The target is an N-acetyltransferase domain-containing protein from Mycobacteriaceae.

Target sequence: MRPAMVEELRNALDDRQALEAVIGPVPDGWPETSDMFTYVIERLAEHPEEVDWRVYFFFDGDGVLVGSGGFQGPPDKDRAVEIGYEIAPSFQQRGLGTAAVSALVEQVRRSGAVGTVIARTATELNPSVRILKHLGFSNTGLAKAPDSDDDVWQWQLDV

Starting minibinder: SEVEKIMEKIEEAVKKIKEKFKPSEKLEELLEKLMELVNKEEYTIEILKAIAQAKFLIMYLLQKENPDNPDLKEVLKMMDDLISEILEQMDKMQ

All the structures and binding outcomes that follow are computed predictions, and none has been measured.

We begin with L61->V in the binder's third helix, and this mutant scores about level with the starting design. Neither leucine nor the smaller valine keeps up a contact with the target here. Nearby, the binder's K64 comes to rest against the target's L142, to no evident benefit. The starting design remains the incumbent, the best design so far and the one on which each new mutant is built.

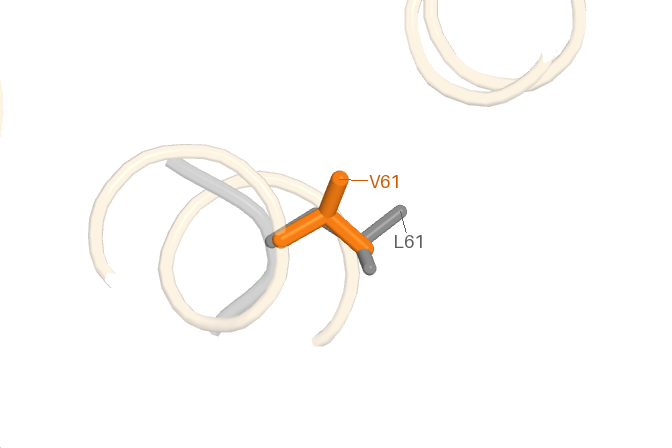
L61->V, with the old side chain in gray and the new one in orange; target residues, blue in these close-ups, are too distant to appear here. Each close-up shows one of several predicted models, with close polar atoms joined by dashes; the text goes by what most predictions agree on, which may be fewer bonds.

The double mutant F56->E/M59->L scores below the incumbent. In the third helix, F56 lies against the target's E124, L125, V129, W153 and W155, and M59 also leans on that W153. The mutant cannot be placed on the target reliably, so its new contacts are unknown. A negative glutamate is plausibly a poor match for a largely hydrophobic patch bordered by another glutamate, but the change at 59 could share the blame. We keep neither substitution.

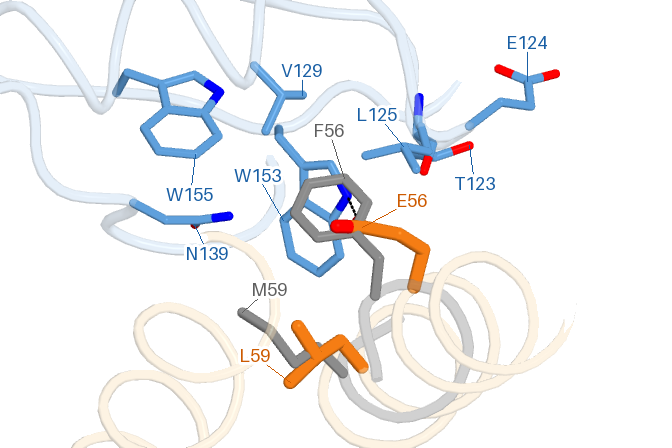
F56->E/M59->L, with target residues including E124, L125, V129, W153 and W155.

In the fourth helix, D91->Y is predicted to weaken binding. The binder's aspartate forms a salt bridge with the target's R130, whereas the tyrosine mutant yields no trustworthy model of the complex. Because this substitution comes alone, the cost belongs to position 91. The likely cause is the loss of the charge pairing, the bulk of the new ring, or both. D91 stays.

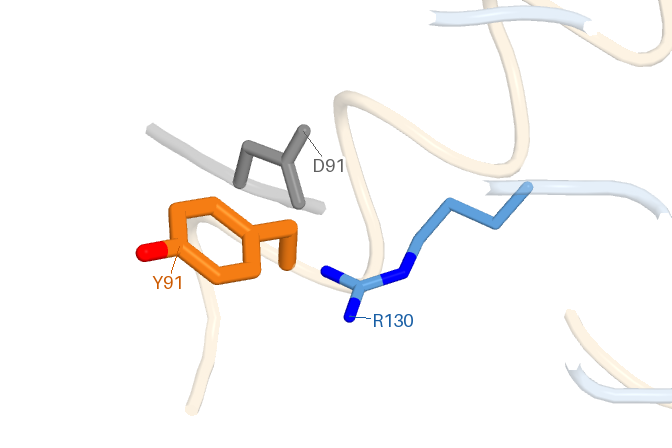
D91->Y beside the target's R130.

F56->N/D80->Y scores far below the incumbent and is dropped. Besides putting a small polar amide at the hydrophobic patch, it removes a well-connected residue from the fourth helix. D80 lies against the target's K133 and N139, makes a salt bridge and a backbone hydrogen bond with K133, and also hydrogen bonds to the backbone of N139. How the mutant would sit is uncertain. Disturbing both helices at once may explain the size of the loss, though we cannot divide it between the substitutions.

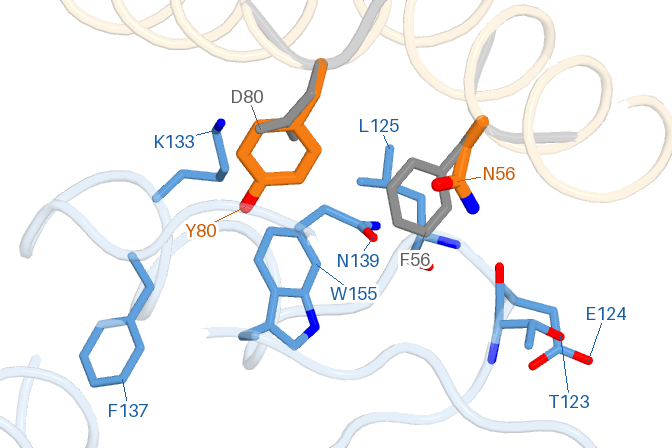
F56->N/D80->Y laid onto the incumbent's pose, with target residues including L125, K133, N139 and W155.

Next comes F56->R/M90->D, which is expected to hurt binding severely. M90, in the fourth helix, only grazes the target's R130, while F56 covers a broad patch. With no dependable structure for the mutant, we can only infer that a charged arginine is unwelcome among the target's leucine, valine and tryptophans. Aspartate is also a poor helix former, so the change at 90 may harm the binder itself. The incumbent stands.

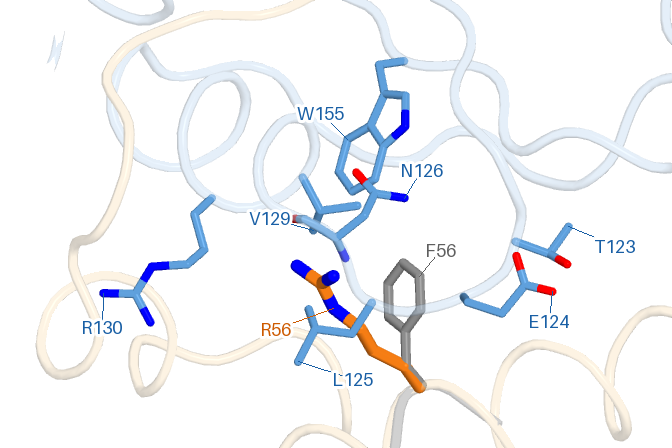
F56->R superimposed on the incumbent's pose, with target residues including E124, L125, V129, R130 and W155.

V75->I leaves predicted binding essentially unchanged. This fourth-helix position has no lasting contact with the target as either valine or isoleucine. An extra carbon on an already branched, hydrophobic side chain is a mild change, and we do not carry it forward.

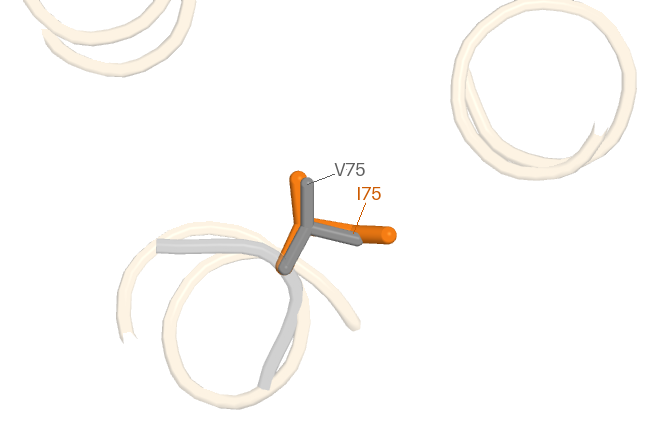
V75->I, with no target residue near enough to show.

The single substitution D80->G scores below the incumbent, so the aspartate stays. Glycine has no side chain with which to pair with the target's K133 or reach the backbone of its N139, and the mutant has no reliable bound arrangement. This result isolates position 80 and suggests that those polar contacts matter, although glycine may also loosen the helix.

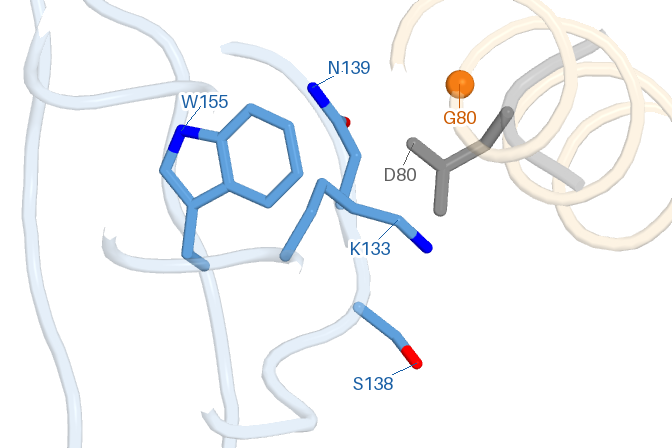
D80->G with the target's K133, S138, N139 and W155.

Back in the third helix, F56->L is predicted to strengthen binding and becomes the incumbent. Leucine keeps the contacts with the target's L125 and W153 but gives up those with E124, V129 and W155. Elsewhere, the binder's K64 settles against the target's L142, and the binder's D80 loses its backbone hydrogen bond to the target's K133. These contacts do not readily explain the gain. Perhaps a smaller side chain that is still hydrophobic lets the helix seat more comfortably, which would also fit the losses in mutants carrying glutamate, asparagine or arginine here.

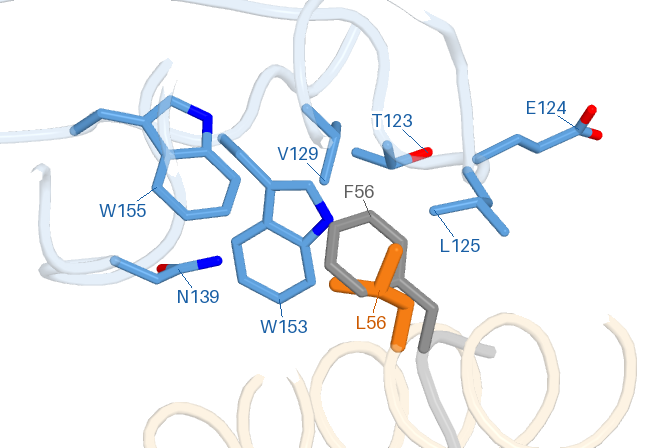
F56->L among target residues including L125, V129, W153 and W155.

On this new background, M59->F scores far below the incumbent. Methionine fits against the target's N139 and W153, while the phenylalanine mutant cannot be positioned with any certainty. Both side chains are hydrophobic, so shape is the likely issue: a slender, flexible chain can follow a surface that may not admit a rigid ring. We keep M59.

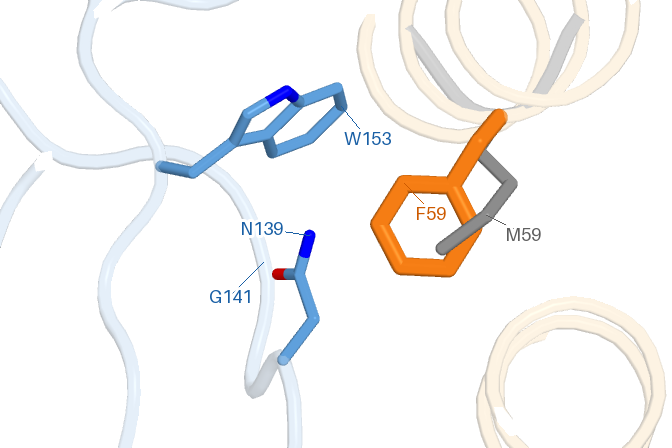
M59->F with the target's N139, G141 and W153.

Y60->L/L87->Q is predicted to weaken binding sharply and is set aside. Y60, in the third helix, touches the target's T123, L142, D151 and W153 and hydrogen bonds to that D151. L87, in the fourth, rests along the target's R130 and K133, whose long side chains offer hydrophobic surface beneath their charged tips. The new contacts are unresolved, but leucine lacks tyrosine's ring and hydroxyl, and glutamine makes position 87 polar. Either change could be costly.

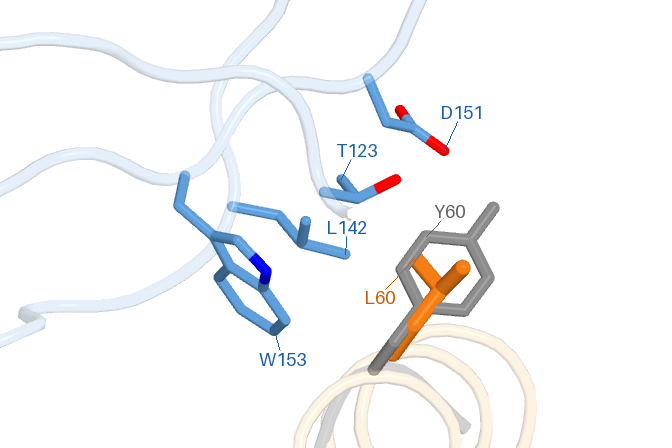
Y60->L with the target's T123, L142, D151 and W153.

The mutant Q53->M/S84->L also scores far below the incumbent. Q53, in the third helix, contacts the target's L125, and S84, in the fourth, hydrogen bonds to the target's K133. No credible complex emerges for the mutant. One possibility is that leucine crowds this lysine, which the binder's D80 and L87 also engage, but we cannot rule out an effect of the methionine. Neither substitution is retained.

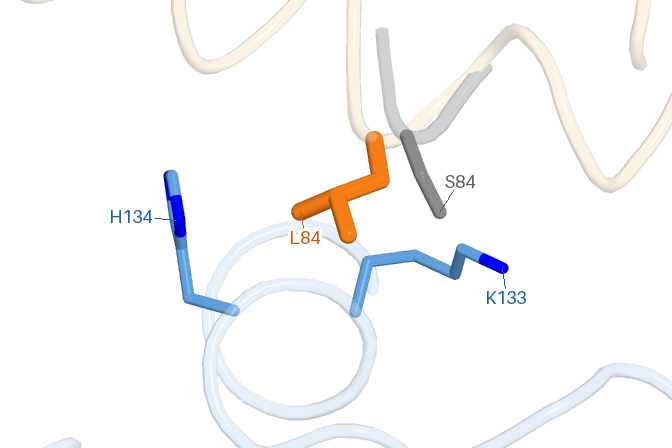
S84->L next to the target's K133 and H134.

M59->Q/D91->Q is expected to hurt a great deal. The first substitution puts a polar amide where methionine meets the target's N139 and W153, and the second removes the charge that pairs with the target's R130. The mutant's placement is too uncertain to show what the glutamines do. Each position has already suffered from a different single substitution, so both may contribute, and both stay as they are.

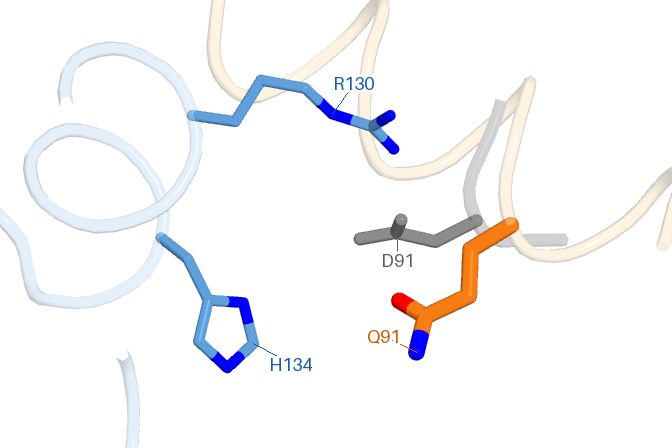
D91->Q laid onto the incumbent's pose, with the target's R130 and H134.

L76->F, in the fourth helix, scores above the incumbent and is carried forward. Leucine makes no sustained contact with the target, but phenylalanine reaches the target's G141 and W153. A glycine in a strand leaves exposed backbone that a flat ring can cover, and tryptophan offers a broad hydrophobic partner, so the added packing probably explains the gain. Compare position 59: there phenylalanine replaces a residue already in contact, while here it appears to fill a gap.

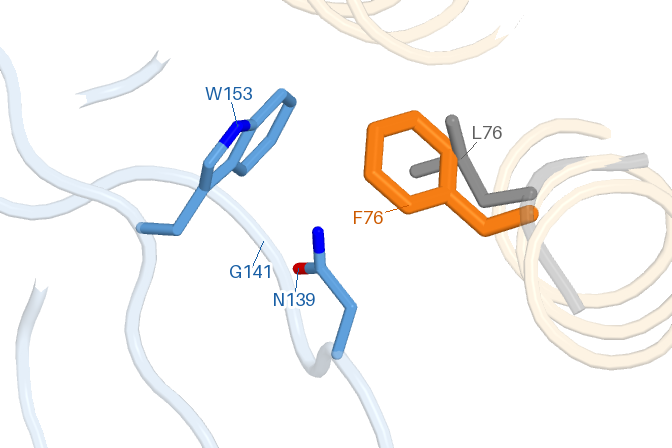
L76->F with the target's N139, G141 and W153.

K49->E/K55->Q, both in the third helix, is expected to help, and this mutant takes over as incumbent. Position 49 only brushes the target's L125 before and after, and position 55 stays out of steady contact. The binder's D80 does regain its backbone hydrogen bond to the target's K133. Contacts at the substituted positions explain little, but replacing these lysines makes the binder more negative, which may suit a surface bearing R130 and K133. Neither substitution can be credited alone.

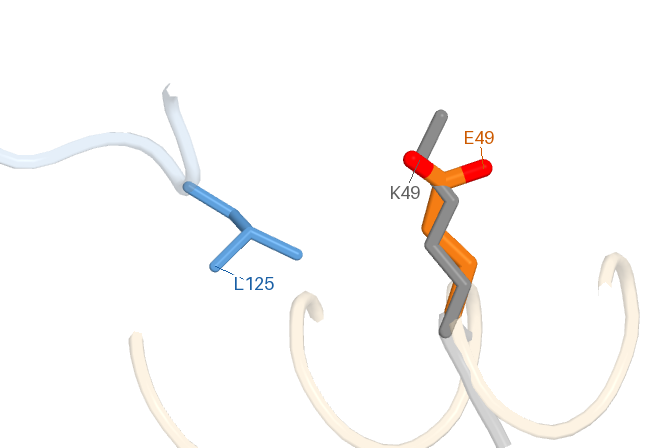
K49->E near the target's L125.

With V38->A/S84->G, binding is predicted to strengthen, and both substitutions join the incumbent. Position 38, in the second helix, has no regular contact with the target in either form. At 84, glycine gives up serine's hydrogen bond to the target's K133 and only skims that lysine, while the binder's D80 gains packing against the target's K133 and S138. Less bulk at 84 may let the fourth helix settle closer, consistent with the large loss in the mutant carrying leucine there. Both results come from double mutants, however, so that reading is tentative.

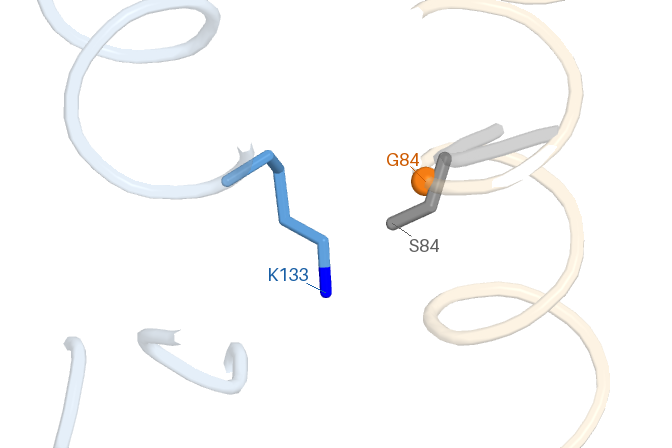
S84->G beside the target's K133.

Q63->R/L87->E scores far below the incumbent and is discarded. Q63, in the third helix, lies against the target's L142 and hydrogen bonds to its backbone, while L87 lies along the target's R130 and K133. We have no reliable view of the replacements. Arginine may be too long to preserve the backbone bond, and glutamate sacrifices hydrophobic packing. An acid near those positive residues might look attractive, but any benefit it brings fails to rescue this pair.

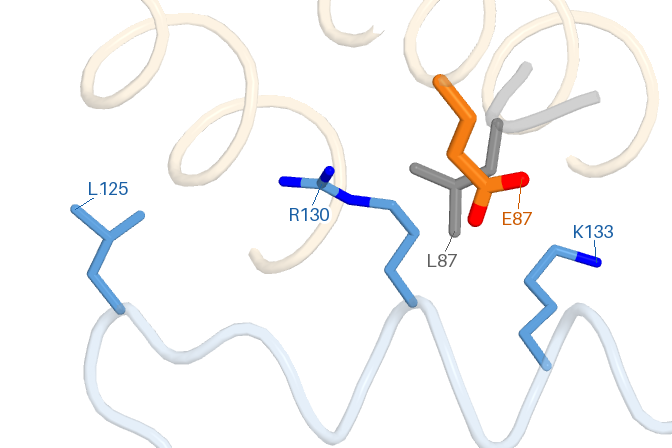
L87->E with the target's L125, R130 and K133.

L61->V now returns on the current background and again makes no appreciable difference to predicted binding. Neither side chain engages the target, so the intervening substitutions do not seem to have given this position a role at the interface. Leucine remains.

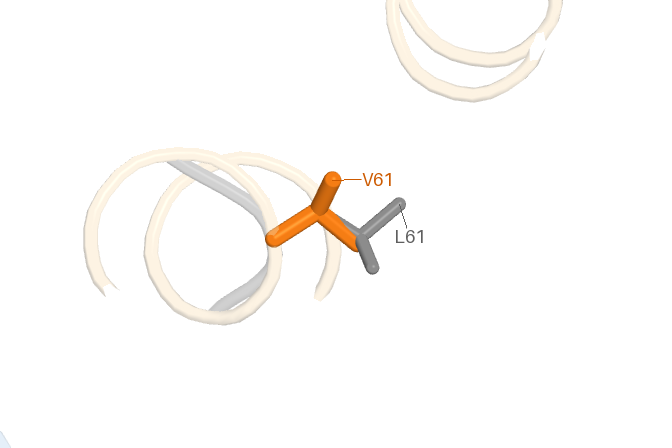
L61->V on the current incumbent, with no target residue within drawing distance.

E12->G/D71->Y scores about the same as the incumbent, which keeps its place. Position 12 is in the first helix and position 71 in the fourth, and neither holds a contact with the target before or after. The mutant sheds negative charge without an evident penalty, which suggests that where a charge sits matters more than the binder's total.

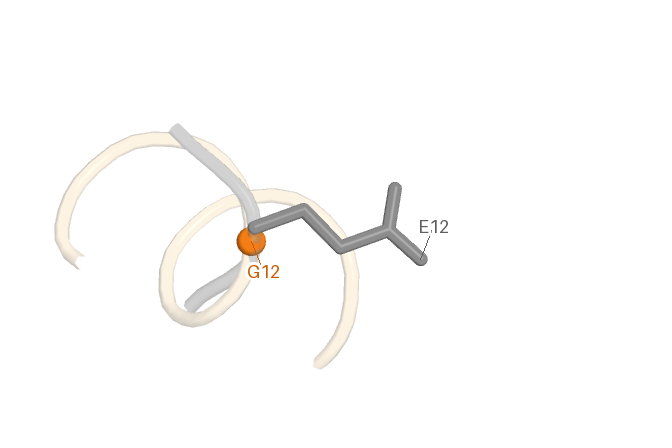
E12->G, with no target residue close enough to appear.

The best design overall therefore carries V38->A/K49->E/K55->Q/F56->L/L76->F/S84->G. It scores far above the starting design, and its interface is modelled with confidence.

Final sequence: SEVEKIMEKIEEAVKKIKEKFKPSEKLEELLEKLMELANKEEYTIEILEAIAQAQLLIMYLLQKENPDNPDLKEVFKMMDDLIGEILEQMDKMQ

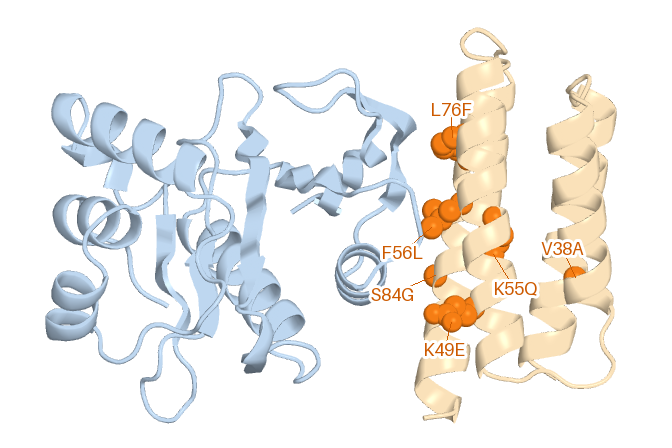
The whole final complex, with the target in pale blue, the binder in pale orange and the side chains that differ from the start as orange spheres.

So what does this target want from a binder? The predictions favor hydrophobic side chains of well-matched size, presented by the third and fourth helices around the target's W153. That means leucine at binder position 56, flexible methionine at 59 and phenylalanine at 76, each supported by a single-substitution comparison. Y60 completes the group and hydrogen bonds to the target's D151. Around it, the binder's Q53 rests on the target's L125, Q63 bonds to the backbone of the target's L142, and K64 pairs with the target's D151 despite the like charge of the target's nearby K144. The case for these residues is less direct, since Q53, Y60 and Q63 change only in double mutants and K64 is never varied.

Facing the target's R130 and K133, the predictions favor acidic residues around a hydrophobic L87, and probably a very small residue at 84. The binder's D80 links the target's K133 with the backbone of its N139. In the final model the salt bridge to the target's R130 comes from E49, a contact not seen when that glutamate first appears. D91 no longer shows that bridge, though its earlier replacement by tyrosine is predicted to weaken binding.

The predictions argue against phenylalanine at 59 and against giving up the aspartate at 80 or 91. With the caution that double mutants call for, they also argue against polar or charged residues at 56, 59 and 87, leucine at 60, arginine at 63 and bulk at 84. Above all, they favor fit over size: trading leucine for phenylalanine is expected to help at 76, while the reverse trade is expected to help at 56.